# Substitutions in an antibody Fv directed at a Bacillus sulfurtransferase

The target is a sulfurtransferase from Bacillus, or possibly one domain of it. The site spans helix, strand and loop segments and mixes aromatic, aliphatic and charged side chains.

Target sequence: MLGILVKRYIPVLNVAYISLEQVRKMESVVVDVRNYTESHSDNTSRIICIPYAYLKRYYHEIPNKPLHLIVHNKVDRNLSVRFLRKKGFHIQSYSLYLDGKKAQKEFK

Starting Fv: VH: QVQLVQSGAEVKKPGSSVKVSCKASGYTFTNQNVNWVRQAPGQGLEYLGIIYPNQGETNYNEKFKGRVTITADKSTSTAYMELSSLRSEDTAVYYCARPNRRKFPFMNIFAVWGQGTMVTVSS VL: DVVMTQSPLSLPVTLGQPASISCRSSQSLEDDFGFIFLYWFQQRPGQSPRRLIYQASKRDSGVPDRFSGSGSGTDFTLKISRVEAEDVGVYYCMQNLDDPPTFGQGTKLEIK

A model of the two together, with the target as the first chain:
Amino acid sequence: MLGILVKRYIPVLNVAYISLEQVRKMESVVVDVRNYTESHSDNTSRIICIPYAYLKRYYHEIPNKPLHLIVHNKVDRNLSVRFLRKKGFHIQSYSLYLDGKKAQKEFK
Amino acid sequence: QVQLVQSGAEVKKPGSSVKVSCKASGYTFTNQNVNWVRQAPGQGLEYLGIIYPNQGETNYNEKFKGRVTITADKSTSTAYMELSSLRSEDTAVYYCARPNRRKFPFMNIFAVWGQGTMVTVSS
Amino acid sequence: DVVMTQSPLSLPVTLGQPASISCRSSQSLEDDFGFIFLYWFQQRPGQSPRRLIYQASKRDSGVPDRFSGSGSGTDFTLKISRVEAEDVGVYYCMQNLDDPPTFGQGTKLEIK
Repeated sequence: MLGILVKRYIPVLNVAYISLEQVRKMESVVVDVRNYTESHSDNTSRIICIPYAYLKRYYHEIPNKPLHLIVHNKVDRNLSVRFLRKKGFHIQSYSLYLDGKKAQKEFK
Repeated sequence: QVQLVQSGAEVKKPGSSVKVSCKASGYTFTNQNVNWVRQAPGQGLEYLGIIYPNQGETNYNEKFKGRVTITADKSTSTAYMELSSLRSEDTAVYYCARPNRRKFPFMNIFAVWGQGTMVTVSS
Repeated sequence: DVVMTQSPLSLPVTLGQPASISCRSSQSLEDDFGFIFLYWFQQRPGQSPRRLIYQASKRDSGVPDRFSGSGSGTDFTLKISRVEAEDVGVYYCMQNLDDPPTFGQGTKLEIK
């Protein structure tokens, strides 16, 4: 019980908020962990979409490079960063987007 | 172009082992998983397992756990599947396969296939 | 394991006529996000399998538009609007919602 609350609500450290415009100019791998419906084509992009619920099964698909996360809210940020760091990933930055559509378009 | 080129056909005796290779070409091997599937003559398809070449981690179908070993050699961009304690029931064509896109890895499986390797187990 | 059941197992069809293959899963293949983990493969005689359809209804690149997939939940269908000689082979449905991925028994399509 207490560990669950810590994982959700205690902020993760050393993860800066960065806009997608800035990340586009960087070499980060972008991982979108939001829950969303597929509403776009399967065209190639620099975004890898793995909803948080699927990270345990599919985190091996993520290249071993510094990551930028796209999250729905701060709880998902905390959970995703903690899970991925436990698996050895370096999470340098994140963006918050309530709707998944715009972030994916900007990385085309 | 993306290609998965497998090693040639093999004839083996019961109780021995076989190691099938799957050489990838056309891009970065370490960022793509490789799956193994087999097909006995006149039968359907059966999943064996997966390797993630960058980390070297594997996951096997429980039916084959203990007999199957999947490995990868990053320097040659080659995945291997080894099946031990062979029986006549292991006679099959063995395929490697991988995804062709990374955007939704949880939905993109078995997109590109190797040509298959016939393994015949007979006394 | 999720059980995938195809029908029919043998499907003789006259050239130019439609064909329909059914696939049923032992549990829903649709997740909470609306993704459908159902795939269709074609295996021509003597060849490796080829993925035709992913996410139940989306055609892979290079797959003719006479192939269409539909369905949701536990019931799925692959349709060929006008069967051509090159469509001869075995068709498999597959699920990847749960490990291990599992295939249907296959449907052998033949020209009458």

All structures and binding effects here are model predictions, so experiments might show something different. Numbering is sequential along each chain. Binder residues are marked VH or VL, and unmarked residues belong to the target. Each variant is built on and compared with the baseline, the best design so far.

## VH Q55R and VL F35K

VH Q55 hydrogen-bonds to the H60 backbone, and VL F35 rests against Y36. Substituting both leaves predicted binding about the same, and the starting Fv remains the baseline. In a shifted pose, VH R55 reaches F89, while VL K35 keeps Y36 and forms a salt bridge with E38. Lost CDR-H3 contacts along I48 to I50 may offset these gains.

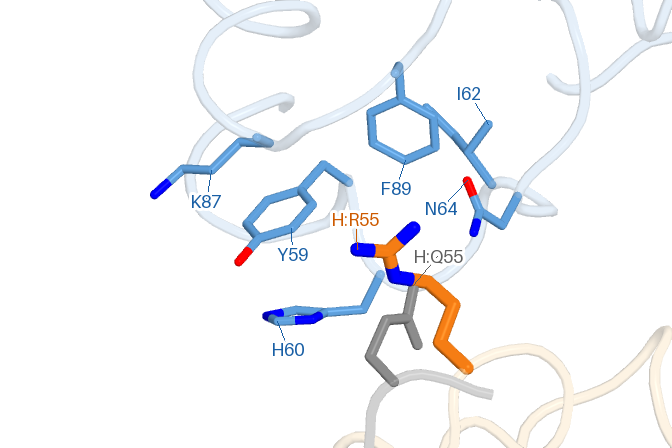
VH Q55R near Y59, H60, K87 and F89, with the old side chain gray, the new one orange and target residues blue. These views use one predicted model apiece and draw its polar contacts as dashes; only those that persist from model to model count as bonds in the text.

## VH N33Y and VH E57F

VH N33 hydrogen-bonds to E61, and VH E57 both hydrogen-bonds to and lies against H60. The variant is predicted to bind much more weakly. It has no reliable pose, but bulky rings probably cannot reproduce these polar contacts.

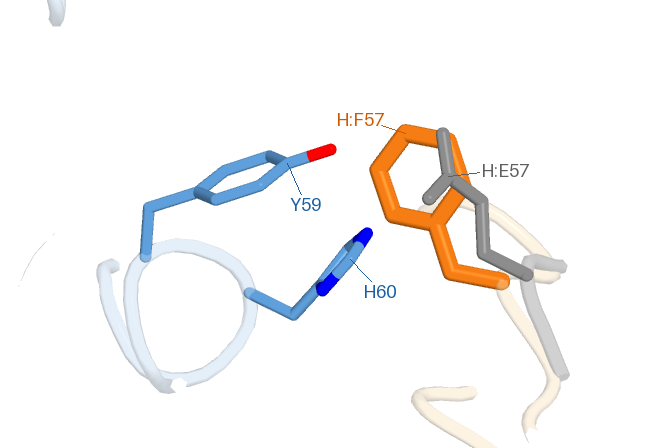
VH E57F overlaid on the baseline pose beside Y59 and H60.

## VH R102V and VL K58N

Neither original residue contacts the target steadily. The variant underperforms in silico and cannot be placed with confidence. It loses two positive charges, but the contacts do not explain the result.

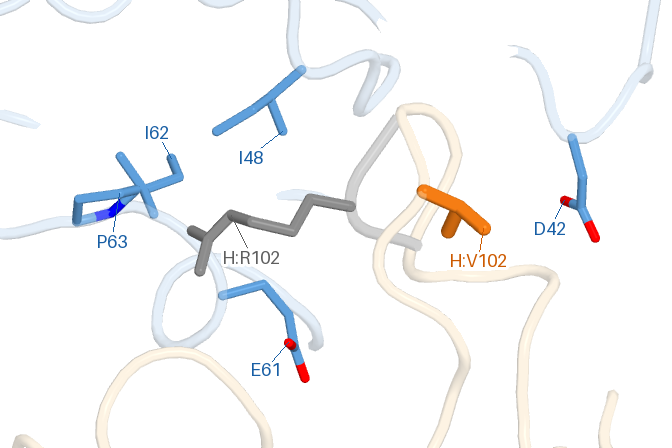
VH R102V with D42, I48 and E61 to P63.

## VH R102N, VH F104A and VH M107D

VH F104 sits against Y36, H40 and C49, whereas the other two have no stable partner. These substitutions are computed to be strongly unfavorable. The new geometry is uncertain; losing the ring's packing is a plausible cause, though its effect is not isolated.

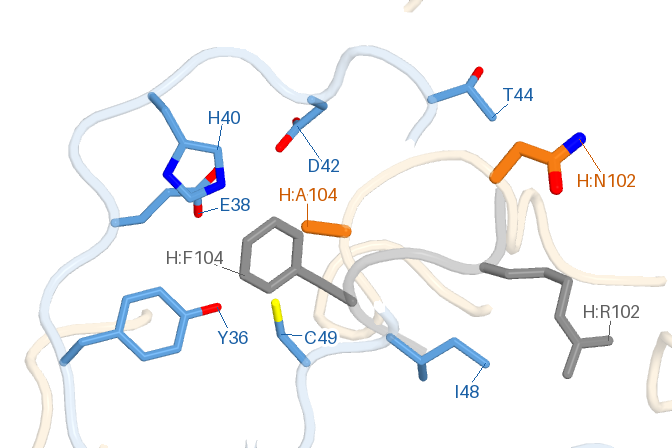
VH R102N and VH F104A on the baseline pose near Y36, H40, I48 and C49.

## VH Q55H and VL N96I

VH Q55 bonds to the H60 backbone, and VL N96 hydrogen-bonds to R57 through both backbone and side chain. This variant is expected to be a weaker binder. The pose shifts, with VH H55 keeping the bond and adding packing against H60. VL I96 retains only its backbone bond, so the missing amide may account for the decline.

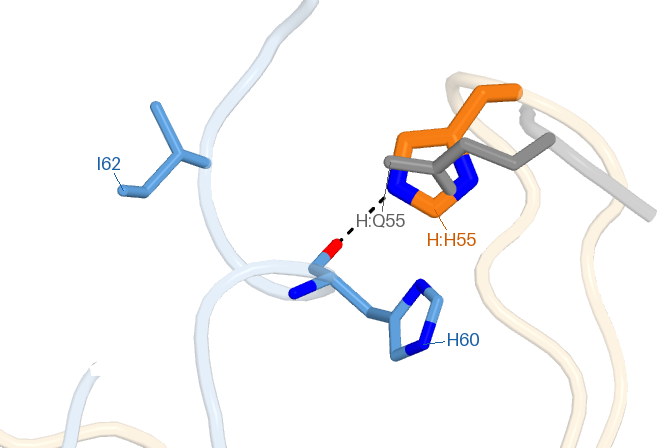
VH Q55H beside H60 and I62.

## VH Y52N and VH E57T

Both CDR-H2 residues lie against H60, and VH E57 also hydrogen-bonds to it. The pair is predicted to destabilize the complex greatly. No dependable pose emerges, but the shorter side chains probably leave H60 poorly covered.

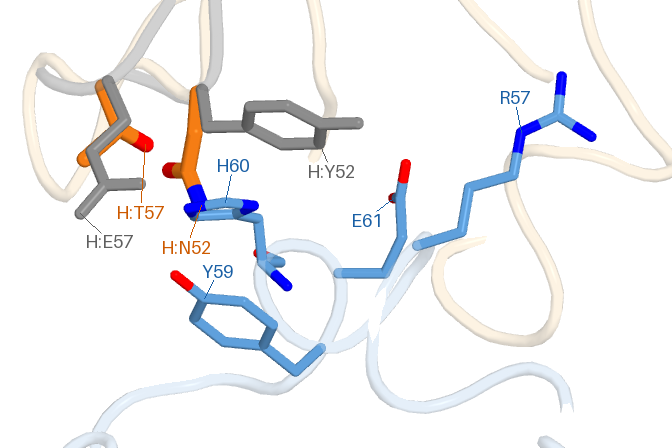
VH Y52N and VH E57T on the baseline pose around H60 and E61.

## VH K103H, VH F104N and VL K58N

VH K103 touches C49 and pairs with its backbone, VH F104 contacts Y36, H40 and C49, and VL K58 has no steady contact. Predicted binding weakens. The new contacts are unresolved, although a small polar asparagine seems a poor substitute for the phenyl ring.

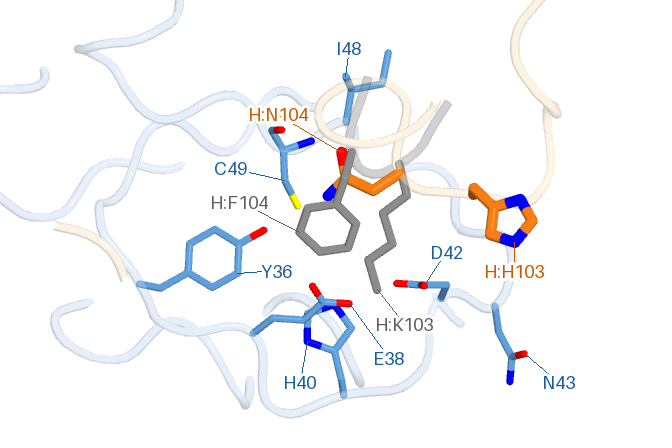
VH K103H and VH F104N on the baseline pose near Y36, H40 and C49.

## VH N33Y and VH P105L

VH N33 bonds to E61, and VH P105 nestles against I48, I50 and E61. The variant underperforms markedly in silico and lacks a trustworthy pose. This second large loss with VH N33Y suggests that tyrosine crowds E61, though removing proline could also reshape CDR-H3.

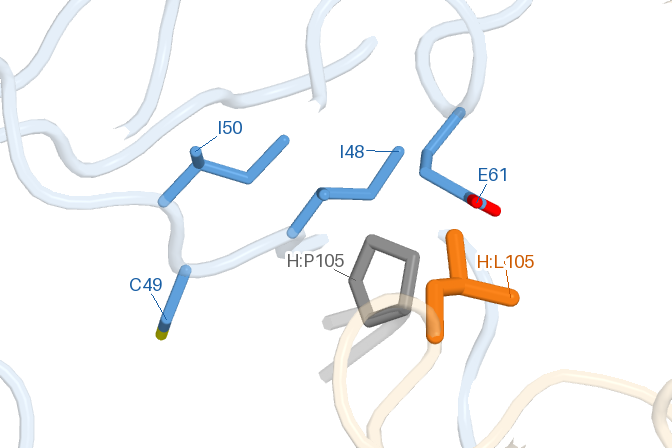
VH P105L with I48, C49, I50 and E61.

## VH K103L and VL D98Y

VH K103 lies along C49, while VL D98 only grazes R57. The result is expected to be a much weaker binder. Its placement is uncertain, but exchanging an acid for a bulky ring near the positive R57 may contribute.

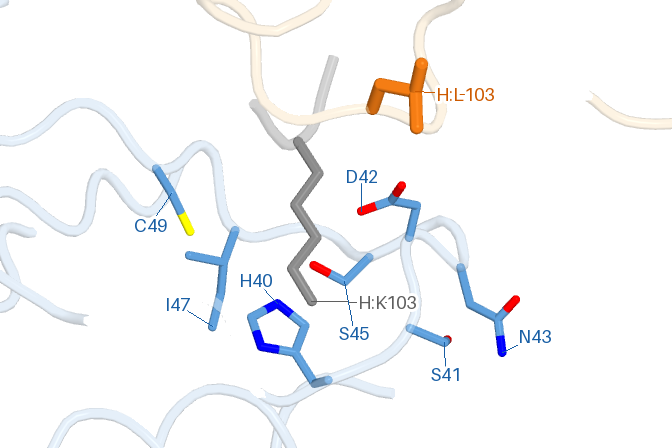
VH K103L on the baseline pose near H40, D42 and C49.

## VH F104S, VH P105Y and VH F106V

These CDR-H3 residues cover a largely hydrophobic surface including Y36, I48 to P51, Y54 and Y58. Replacing all three is computed to be unfavorable. No pose is well defined, but losing two phenyl rings and a rigid proline likely spoils the fit.

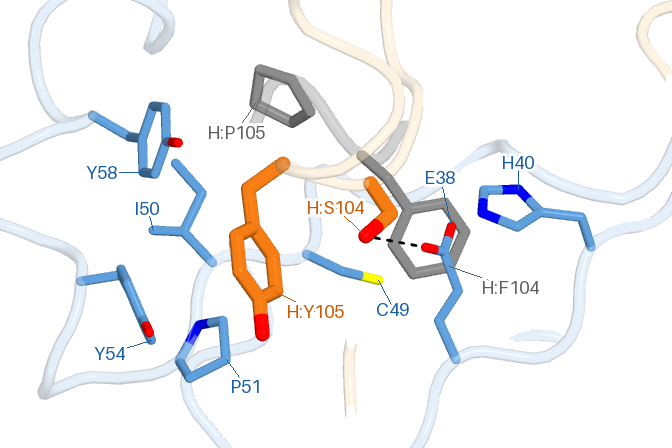
VH F104S and VH P105Y with H40, C49, I50, Y54 and Y58.

## VH K103I and VH F106I

VH K103 contacts C49, and VH F106 fits against I50, P51, Y54 and Y58. The variant is predicted to bind more weakly. Without a reliable structure, one tentative reading is that branched isoleucine fills this patch less well than a flat ring.

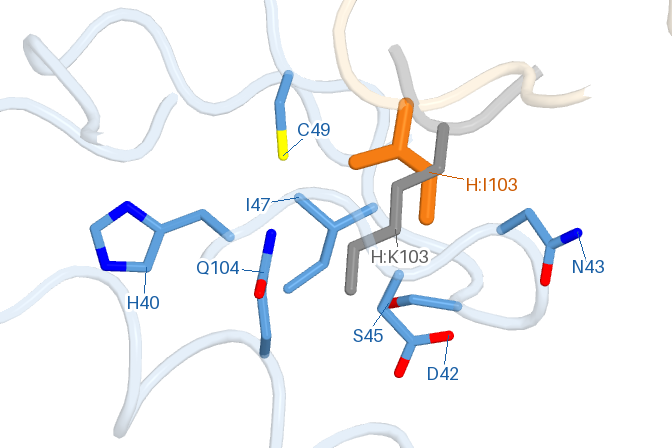
VH K103I near H40, D42, I47 and C49.

## VH F29S and VH Q55R

VH F29 has no consistent target contact, and VH Q55 bonds to the H60 backbone. This variant is predicted to bind more tightly and becomes the baseline. VH S29 remains out of contact, while VH R55 stretches along Y59, H60 and F89 and hydrogen-bonds to N64 and the K87 backbone. Neighboring VH N54 gains contacts with E61 and P63.

Arginine's reach and multiple donors probably help. However, it brings no net gain when paired with VL F35K, so the accompanying substitution matters.

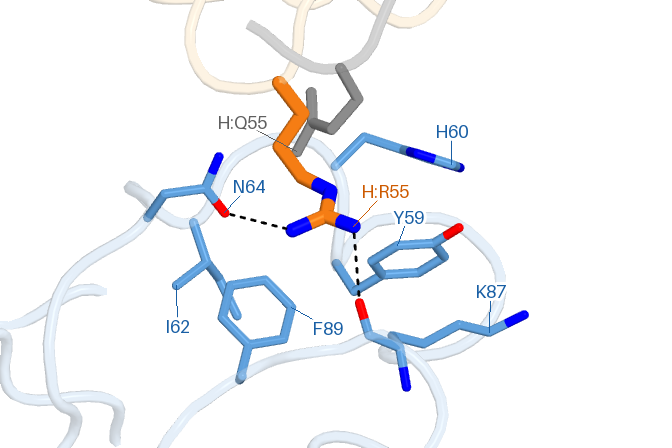
VH Q55R with Y59, H60, N64, K87 and F89.

## VH Q32R and VH M107D

In the new baseline, VH Q32 brushes E61 and VH M107 leans on Y36. The substitutions are predicted to stabilize the complex, and both are carried forward. VH R32 forms a salt bridge with E61, while VH D107 has no steady partner. The pose shifts, moving the packing of VH F104 from Y36, H40 and C49 to I50, Y58 and E61. Charge pairing is a likely benefit, though the rearrangement may also contribute.

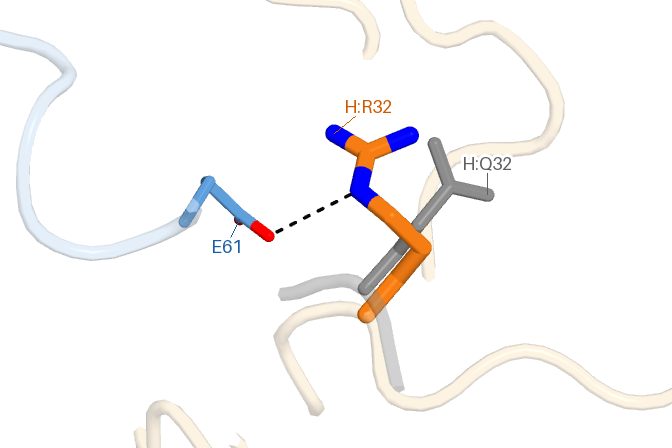
VH Q32R beside E61.

## VL F35N and VL L97P

VL F35 now rests on Y54, and the VL L97 backbone hydrogen-bonds to R57. The variant underperforms in silico. VL N35 still touches Y54 and adds a hydrogen bond, but VL P97 hardly reaches R57. Proline may bend CDR-L3 out of its bonding geometry.

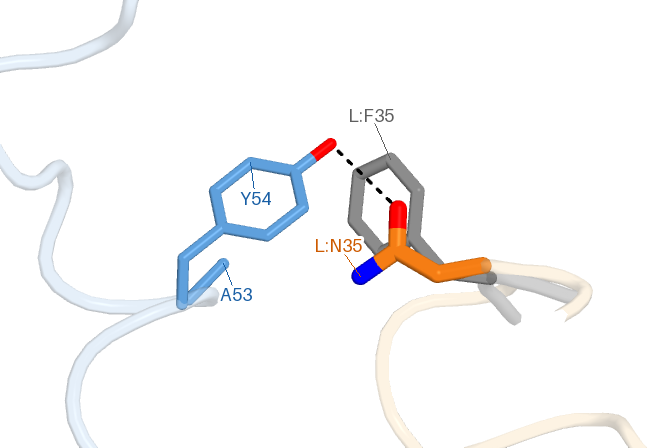
VL F35N near A53 and Y54, with the old binder overlaid on the new pose.

## VH Y52E and VL L97E

VH Y52 covers H60 and E61, and VL L97 bonds to R57 through its backbone. Much weaker binding is predicted, with no clear pose. Glutamate at VH 52 removes aromatic packing and may repel E61, consistent with the earlier loss involving VH Y52N.

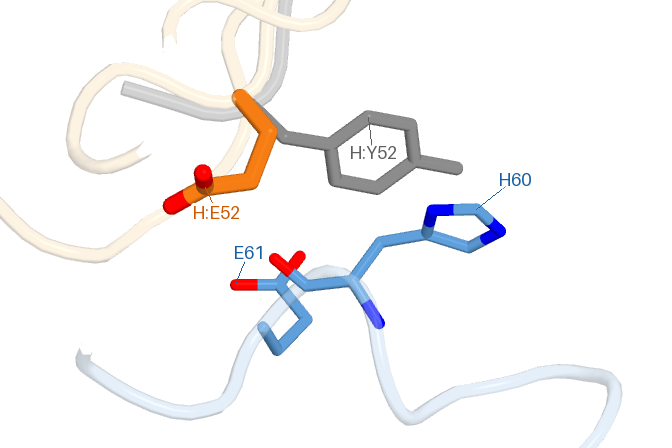
VH Y52E on the baseline pose beside H60 and E61.

## VH R55K, VH F104M and VH P105Y

VH R55 contacts Y59, H60, F89 and the K87 backbone. VH F104 engages Y36, I50, Y58 and E61, and VH P105 meets Y54 and Y58. The combination is computed to be highly unfavorable. In an altered pose, VH K55 moves to P63 and the I62 backbone, VH M104 touches I48, and VH Y105 only skims P51. Losing so much packing against aromatic residues probably explains the decline.

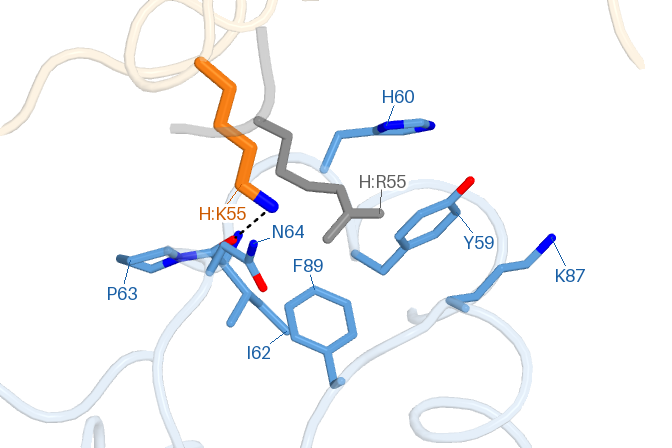
VH R55K with Y59, H60, I62, P63, K87 and F89.

## VH K103Y, VH I109D and VL F33Y

VH K103 now contacts Y36, E38, H40 and D42, VH I109 has no steady partner, and VL F33 lies on A53 and Y54. The variant outperforms the baseline in silico and replaces it. As the pose shifts, VH Y103 settles against I48 and VH F106 gains Y54, while VL Y33 keeps its partners. VH D109 sits near the like-charged E61. Better hydrophobic packing may outweigh that repulsion, but the three effects cannot be separated.

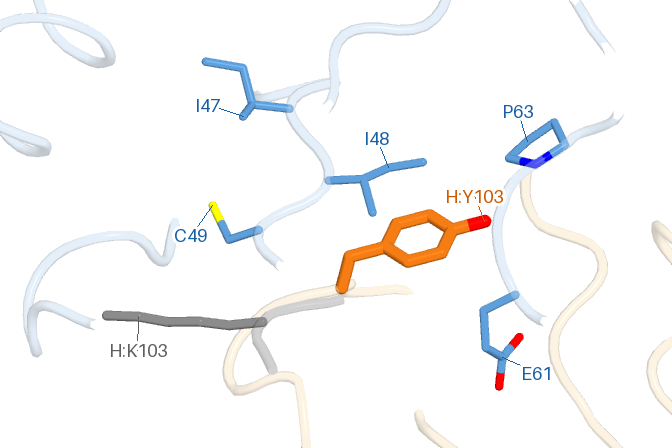
VH K103Y near I47, I48 and C49, with the old binder overlaid on the new pose.

## The resulting Fv and what the predictions favor

The best design carries VH F29S, VH Q32R, VH Q55R, VH K103Y, VH M107D, VH I109D and VL F33Y. It is expected to be a far stronger binder than the starting Fv, and its interface is modelled with moderate confidence.

Final Fv: VH: QVQLVQSGAEVKKPGSSVKVSCKASGYTSTNRNVNWVRQAPGQGLEYLGIIYPNRGETNYNEKFKGRVTITADKSTSTAYMELSSLRSEDTAVYYCARPNRRYFPFDNDFAVWGQGTMVTVSS VL: DVVMTQSPLSLPVTLGQPASISCRSSQSLEDDYGFIFLYWFQQRPGQSPRRLIYQASKRDSGVPDRFSGSGSGTDFTLKISRVEAEDVGVYYCMQNLDDPPTFGQGTKLEIK

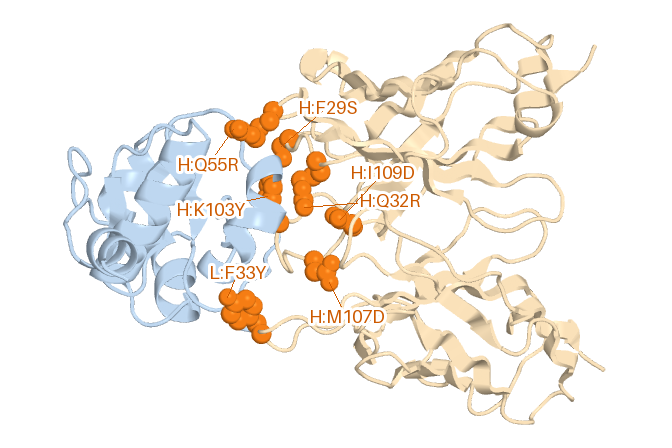
The final complex, with the target pale blue, the binder pale orange and substituted side chains as orange spheres.

Because substitutions always come in groups, preferences at single positions are inferences. Around H60 and E61, the predictions favor a positive charge at VH 32, a small amide at VH 33, an aromatic ring at VH 52 and a hydrogen-bonding glutamate at VH 57. Arginine at VH 55 can extend this patch to K87 and F89.

The hydrophobic surface appears to suit aromatic side chains: VH 103 on I48, VH 104 near Y36, VH 106 among P51, Y54 and Y58, and VL 33 and VL 35 on Y54. R57 is held by backbone bonds from VL N96 and VL L97, which argues for preserving the shape of CDR-L3.

The predictions disfavor combinations that put bulky rings at VH 33 or VH 57, strip the rings from VH 52, VH 104 or VH 106, replace VH P105, or disturb VL 96 to 98 beside R57.